Substitutions in a nanobody modelled against a Streptomyces peptidoglycan-binding domain

The site posed a mixed chemical problem: a largely helical surface on which aromatic side chains lay beside arginines and an aspartate, so that a binder had to accommodate both nonpolar and charged groups. The target was a peptidoglycan-binding domain-containing protein from an unclassified Streptomyces, possibly a single domain of it, and the binder was a 126-residue nanobody.

Target sequence: MTVIPSTSGVSAAGIEAQCSLVRASRDLGHAGMNPGTVDGIFGRNSQNAMREFQRWVNRTFGAGSVAEDGLPGPESWPYLRRFF

Starting nanobody: QVQLQESGGGLVQAGGSLRLSCAASGNSFSKLLIGWYRQAPGKERELVASIFNDGFANYADSVKGRFTISRDNAKNTVYLQMNSLKPEDTAVYYCAALDFAGGRGSWREPEAYDYWGQGTQVTVSS

Residues were numbered sequentially along each chain, not by an antibody scheme. Every structure, and every gain, loss or tie in binding, was computed rather than measured. Each mutant was made from the incumbent, the best design up to that point, and compared with it. All substitutions were in the binder, and target residues are labelled as such.

The first mutant combined S30R in CDR1 with D99N in CDR3. S30 had grazed target T60, and the backbone of D99 had hydrogen-bonded to target R82. Predicted binding held steady, and the starting design was retained. R30 found no stable partner and N99 kept the backbone bond, suggesting that this bond did not need an acidic side chain.

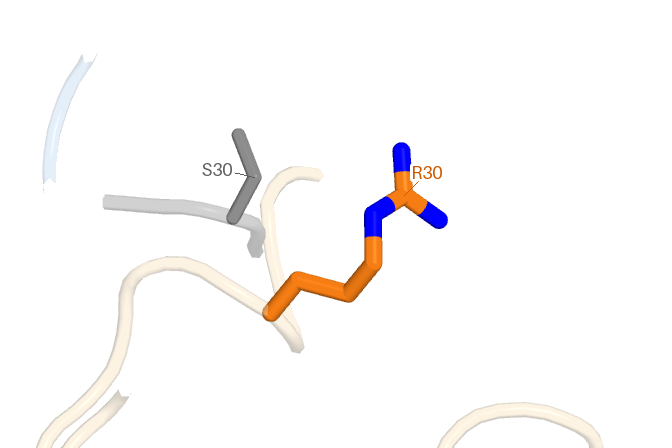
S30R, with no target residue near enough to draw; close-ups show old side chains in gray, new ones in orange and target residues in blue. Here and below, any dashes link polar atoms that lie close in one sampled model; the description keeps to bonds found in a majority of the models.

F100P replaced a CDR3 ring that lay against target W56, F61, Y79, R82 and F83, while its backbone bonded to target R82. This mutant was predicted to bind far less tightly than the incumbent and could not be placed reliably on the target. Proline probably failed to fill the aromatic pocket and may also have distorted the loop.

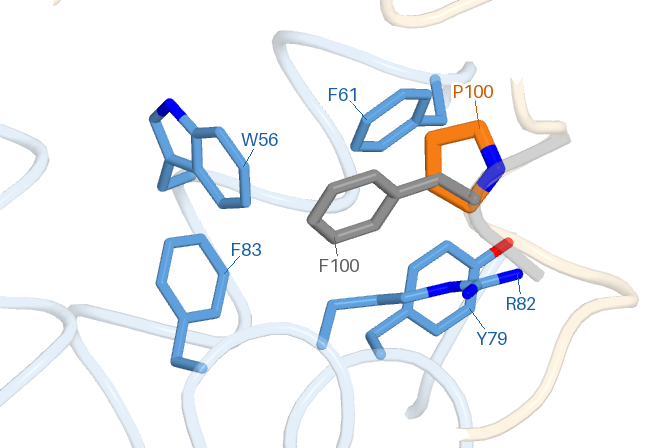
F100P with target W56, F61, Y79, R82 and F83.

G105L added a side chain where the CDR3 backbone hydrogen-bonded to target R82. The incumbent remained by far the better predicted binder, and the mutant had no dependable pose. Glycine permits close approach and unusual backbone angles, either of which leucine may have prevented.

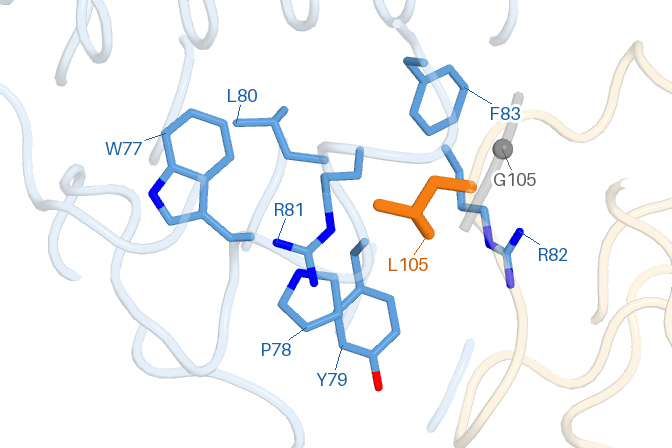
G105L, overlaid on the incumbent's pose, with target residues W77 to F83.

The next mutant carried S30R, F52Y and G102L. S30 had brushed target T60, F52 in CDR2 had rested on target L28 and W56, and the G102 backbone in CDR3 had bonded to target R82. Modelled binding went up, and this mutant became the incumbent. Y52 extended its packing to target T60 and F61, whereas R30 and L102 made only glancing contact. Backbone bonds formed from G103 to target R81 and from A112 to target R82, and D114 gained a salt bridge to the latter. The hydrogen bonds of K31, N53, D54 and position 102 were lost. Broader packing and a resettled CDR3 may have outweighed those losses, but no single substitution could be credited.

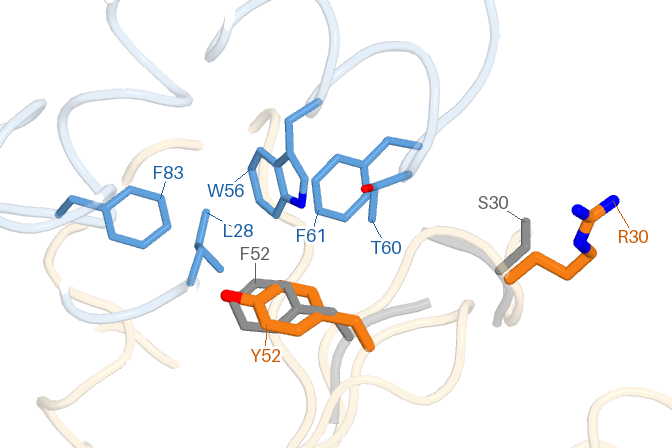
F52Y and S30R with target L28, W56, T60, F61 and F83.

A57K altered a CDR2 residue with no persistent target contact. Binding dropped in the model. Lysine did not engage the target either, so the contacts left the loss unexplained.

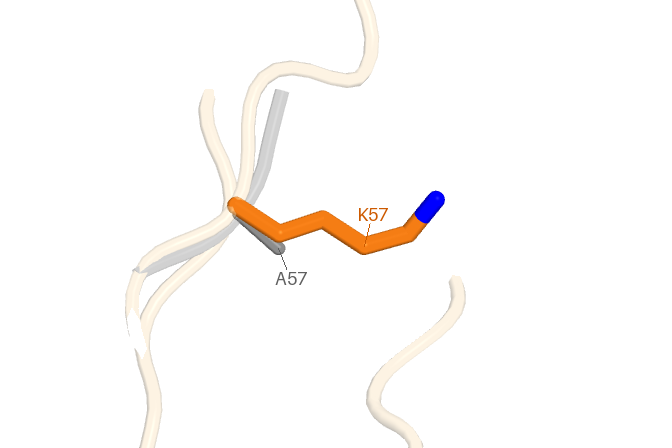
A57K, with no target residue within drawing range.

L98I and G103N were tested together in CDR3, where L98 had packed against target R82 and the G103 backbone had bonded to target R81. The mutant was expected to bind much more weakly, and no convincing complex emerged. Branching near the backbone at 98 or lost flexibility at 103 could have disturbed the loop.

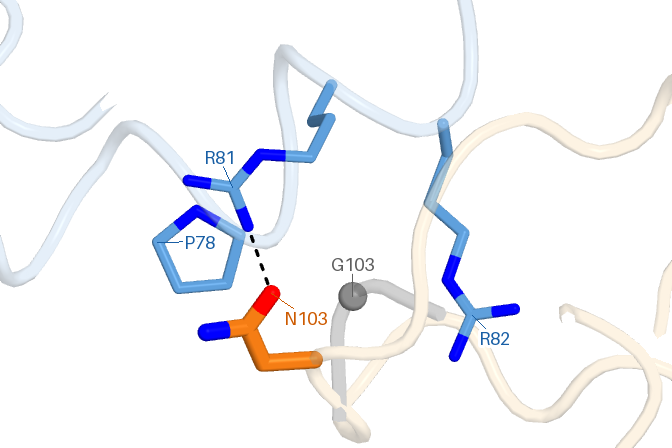
G103N with target P78, R81 and R82.

L32Y changed a CDR1 residue that had no lasting contact with the target. The incumbent stayed ahead in predicted binding. Y32 also stayed off the target, but binder N58 gained a hydrogen bond to the backbone of target D27, and the D114 salt bridge disappeared. The larger ring may have shifted neighbouring loops.

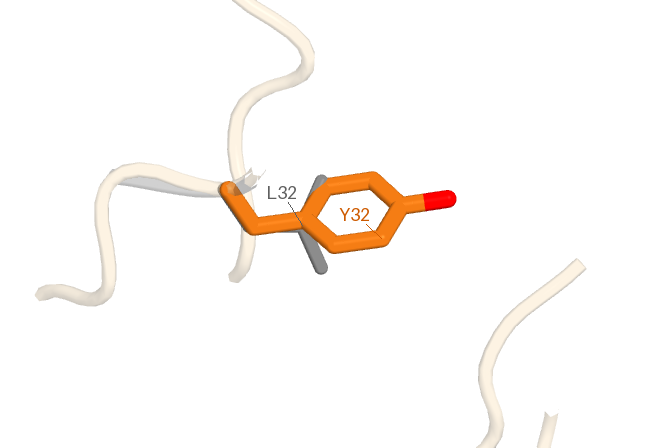
L32Y, with no target residue near enough to show.

D99F replaced the CDR3 aspartate whose backbone bonded to target R82. Computed binding was up on the incumbent, and the substitution was carried forward. F99 made the same bond and nothing new, so the contacts did not account for the gain. Because the earlier mutant containing D99N had only tied, the ring may have mattered more than removal of the charge, perhaps by supporting the loop.

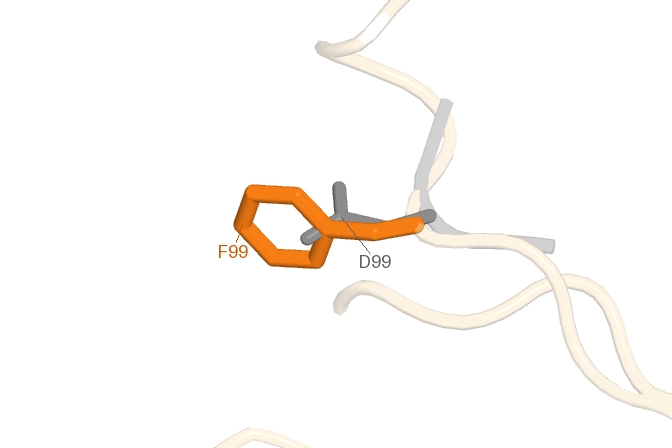
D99F, with no target residue close enough to appear.

Y52W was paired with L98D. Y52 had covered target L28, W56, T60 and F61, and L98 had leaned on target R82. Predicted binding fell. W52 exchanged target T60 for F83, D98 formed a salt bridge with target R82, and N53 and F56 gained packing on target T60 and G29, respectively. However, F100 left target W56, and the F99 and A112 backbones lost their bonds to target R82. The new ion pair apparently did not compensate for the disturbance around it.

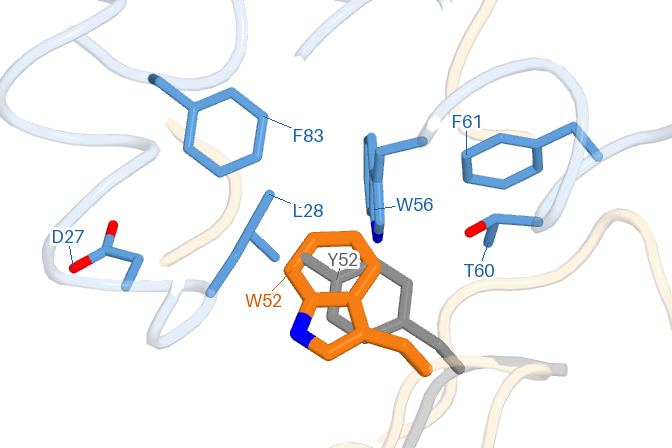
Y52W with target D27, L28, W56, T60, F61 and F83.

F100S put a small polar group in place of the ring nestled among target W56, F61, Y79, R82 and F83. The mutant was predicted to bind far more weakly and had no reliable pose. Serine lacks proline's backbone constraint, so the missing ring was the simplest explanation for both results at this position.

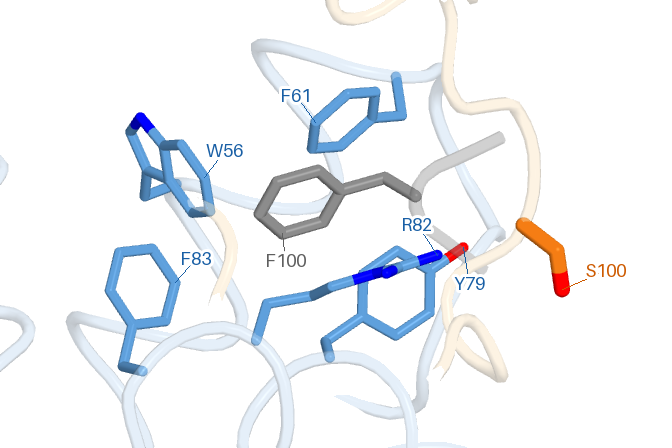
F100S, overlaid on the incumbent's pose, with target W56, F61, Y79, R82 and F83.

W107D replaced a CDR3 tryptophan that packed against target D27 and F83, hydrogen-bonded to the former, and shared a backbone-to-backbone bond with target R82. The incumbent was much the stronger binder in the model, which found no settled position for the mutant. Aspartate removed a broad packing surface and probably brought a repelling charge near target D27.

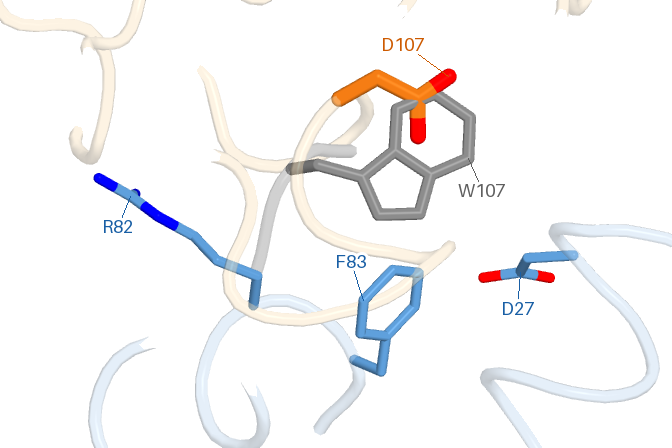
W107D, overlaid on the incumbent's pose, with target D27, R82 and F83.

N58L in CDR2 was combined with S106R in CDR3. Binder N58 had skimmed target D27, and S106 had lightly touched target R81, R82 and F84. Predicted binding was sharply down. L58 remained marginal, while R106 sat close to the like charge of target R23. The L102 and R104 backbones gained bonds to target R82, but those of G103 and A112 were lost. Repulsion was a plausible cause, although N58L could also have contributed.

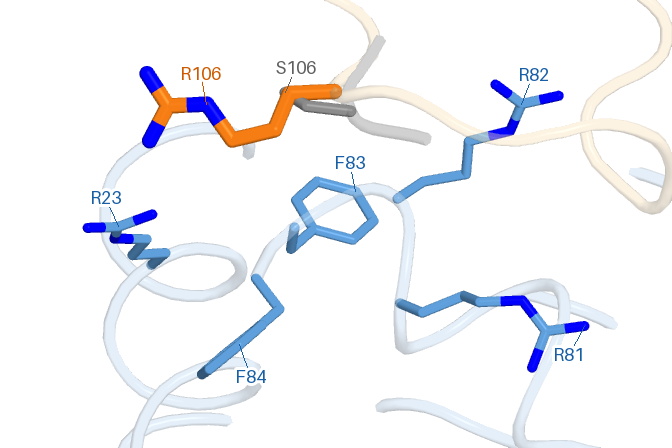
S106R with target R23, R81, R82, F83 and F84.

Another mutant carried Y52F, L102F and R104M. Y52 had packed on target L28, W56, T60 and F61; L102 had grazed target P78 and R82, and R104 only the latter. Modelled binding dropped steeply. F52 kept the same partners, N53 gained packing on target T60, and the F102 and M104 backbones bonded to target R82. The G103 and A112 bonds again disappeared, hinting at an unfavorable CDR3 rearrangement, though loss of the tyrosine hydroxyl could not be excluded as a cause.

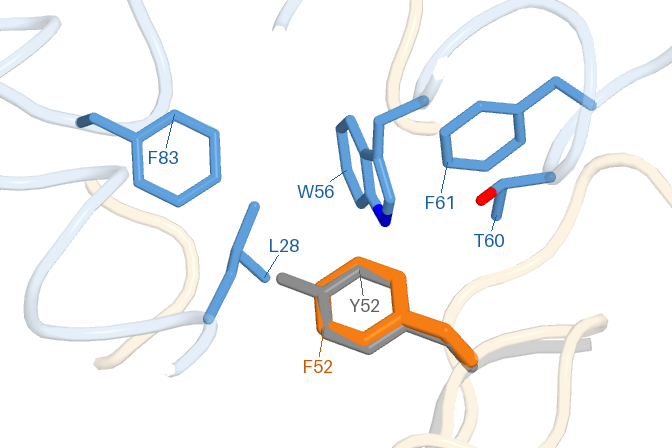
Y52F with target L28, W56, T60, F61 and F83.

N58K lengthened the CDR2 residue at the edge of target D27. This mutant was computed to bind far less tightly than the incumbent. K58 hydrogen-bonded to the backbone of target D27 but formed no salt bridge. The contacts did not explain the loss, although both replacements of this asparagine had now appeared in much weaker predicted binders.

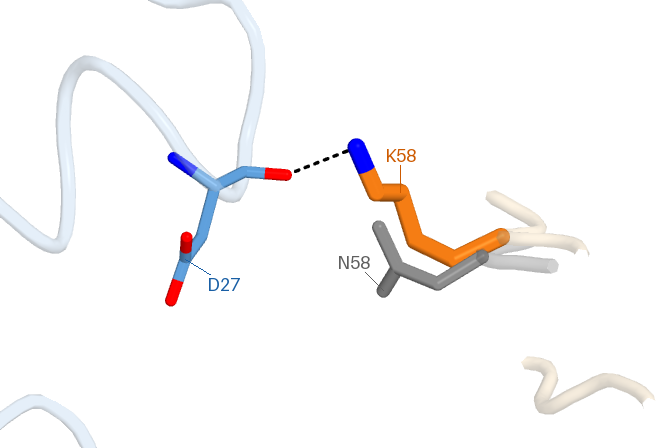
N58K with target D27.

Y52H exchanged the ring spanning target L28, W56, T60 and F61 for an imidazole. The incumbent kept a wide lead in predicted binding, and the mutant could not be docked with confidence. Histidine was probably too small and polar for this mostly nonpolar patch.

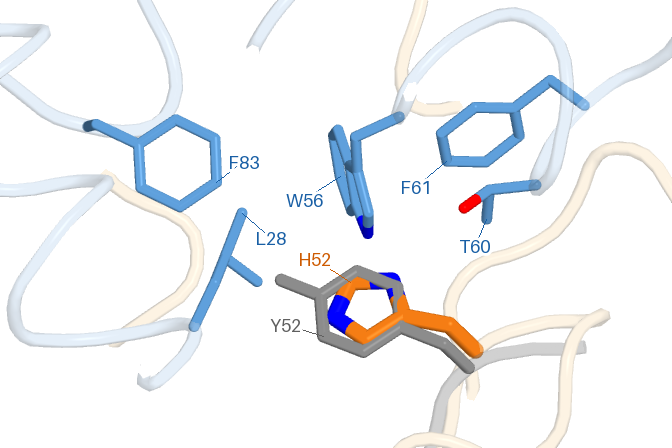
Y52H with target L28, W56, T60, F61 and F83.

L32Y was combined with I34M, both at CDR1 positions without sustained target contact. Predicted binding was up, and the pair was adopted. Neither new side chain engaged the target, but the R104 backbone gained a bond to target R82 as A112 lost its own. Flexible methionine may have helped accommodate the tyrosine. However, F99 had also arrived since L32Y was tested alone, so the gain could not be assigned to I34M.

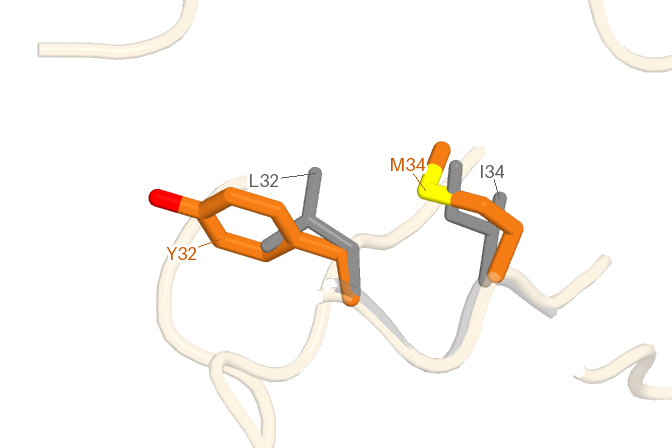
L32Y and I34M, with no target residue near enough to draw.

D54L in CDR2 was paired with L98Q in CDR3. D54 had brushed target W56 and T60, and L98 had packed against target R82. Binding fell sharply in the model, with no trustworthy pose. Either change could have been responsible, but every mutant that replaced L98 had lost ground, consistent with a preference for leucine's shape.

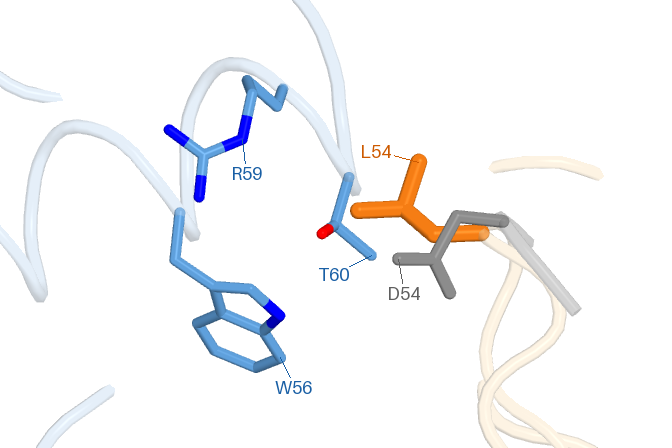
D54L, overlaid on the incumbent's pose, with target W56, R59 and T60.

The best design overall carried S30R, L32Y, I34M, F52Y, D99F and G102L. It had a confidently modelled interface and was predicted to bind far better than the starting nanobody.

Final sequence: QVQLQESGGGLVQAGGSLRLSCAASGNSFRKYLMGWYRQAPGKERELVASIYNDGFANYADSVKGRFTISRDNAKNTVYLQMNSLKPEDTAVYYCAALFFALGRGSWREPEAYDYWGQGTQVTVSS

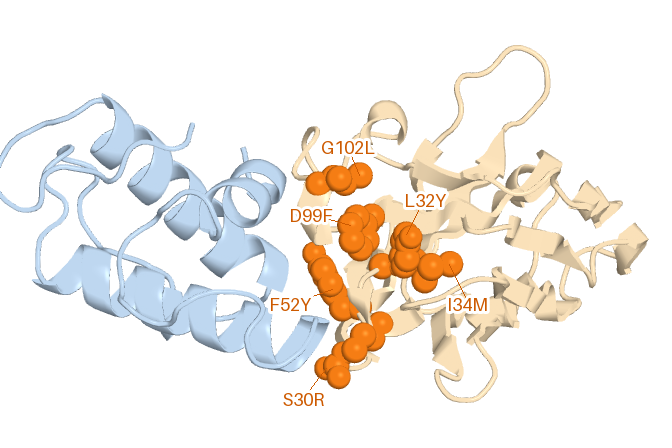
The final complex, with the target in pale blue, the binder in pale orange and side chains that differ from the start as orange spheres.

Overall, the predictions favored aromatic packing surrounded by backbone hydrogen bonds. The binder needed phenylalanine at 100 for the pocket around target W56, F61, Y79 and F83, and tryptophan at 107 against target D27 and F83. Tyrosine was preferred at 52, beside target L28 and W56. Target R82 was held by L98 and the backbone at 99, 100, 104, 105 and 107, and target R81 by the G103 backbone. At the edges, R30, K31 and N53 bonded to the backbone of target R59, F61 and T60, respectively, F56 and A101 added packing, and R108 paired with target D27. The models also favored phenylalanine at 99 and, as a pair, Y32 and M34, whose side chains made no steady target contact. They argued against small or polar replacements for the central rings, bulk at G105, and lysine at 57 or 58. On evidence from combined substitutions only, they also disfavored replacing L98 or G103, or placing arginine at 106 near target R23.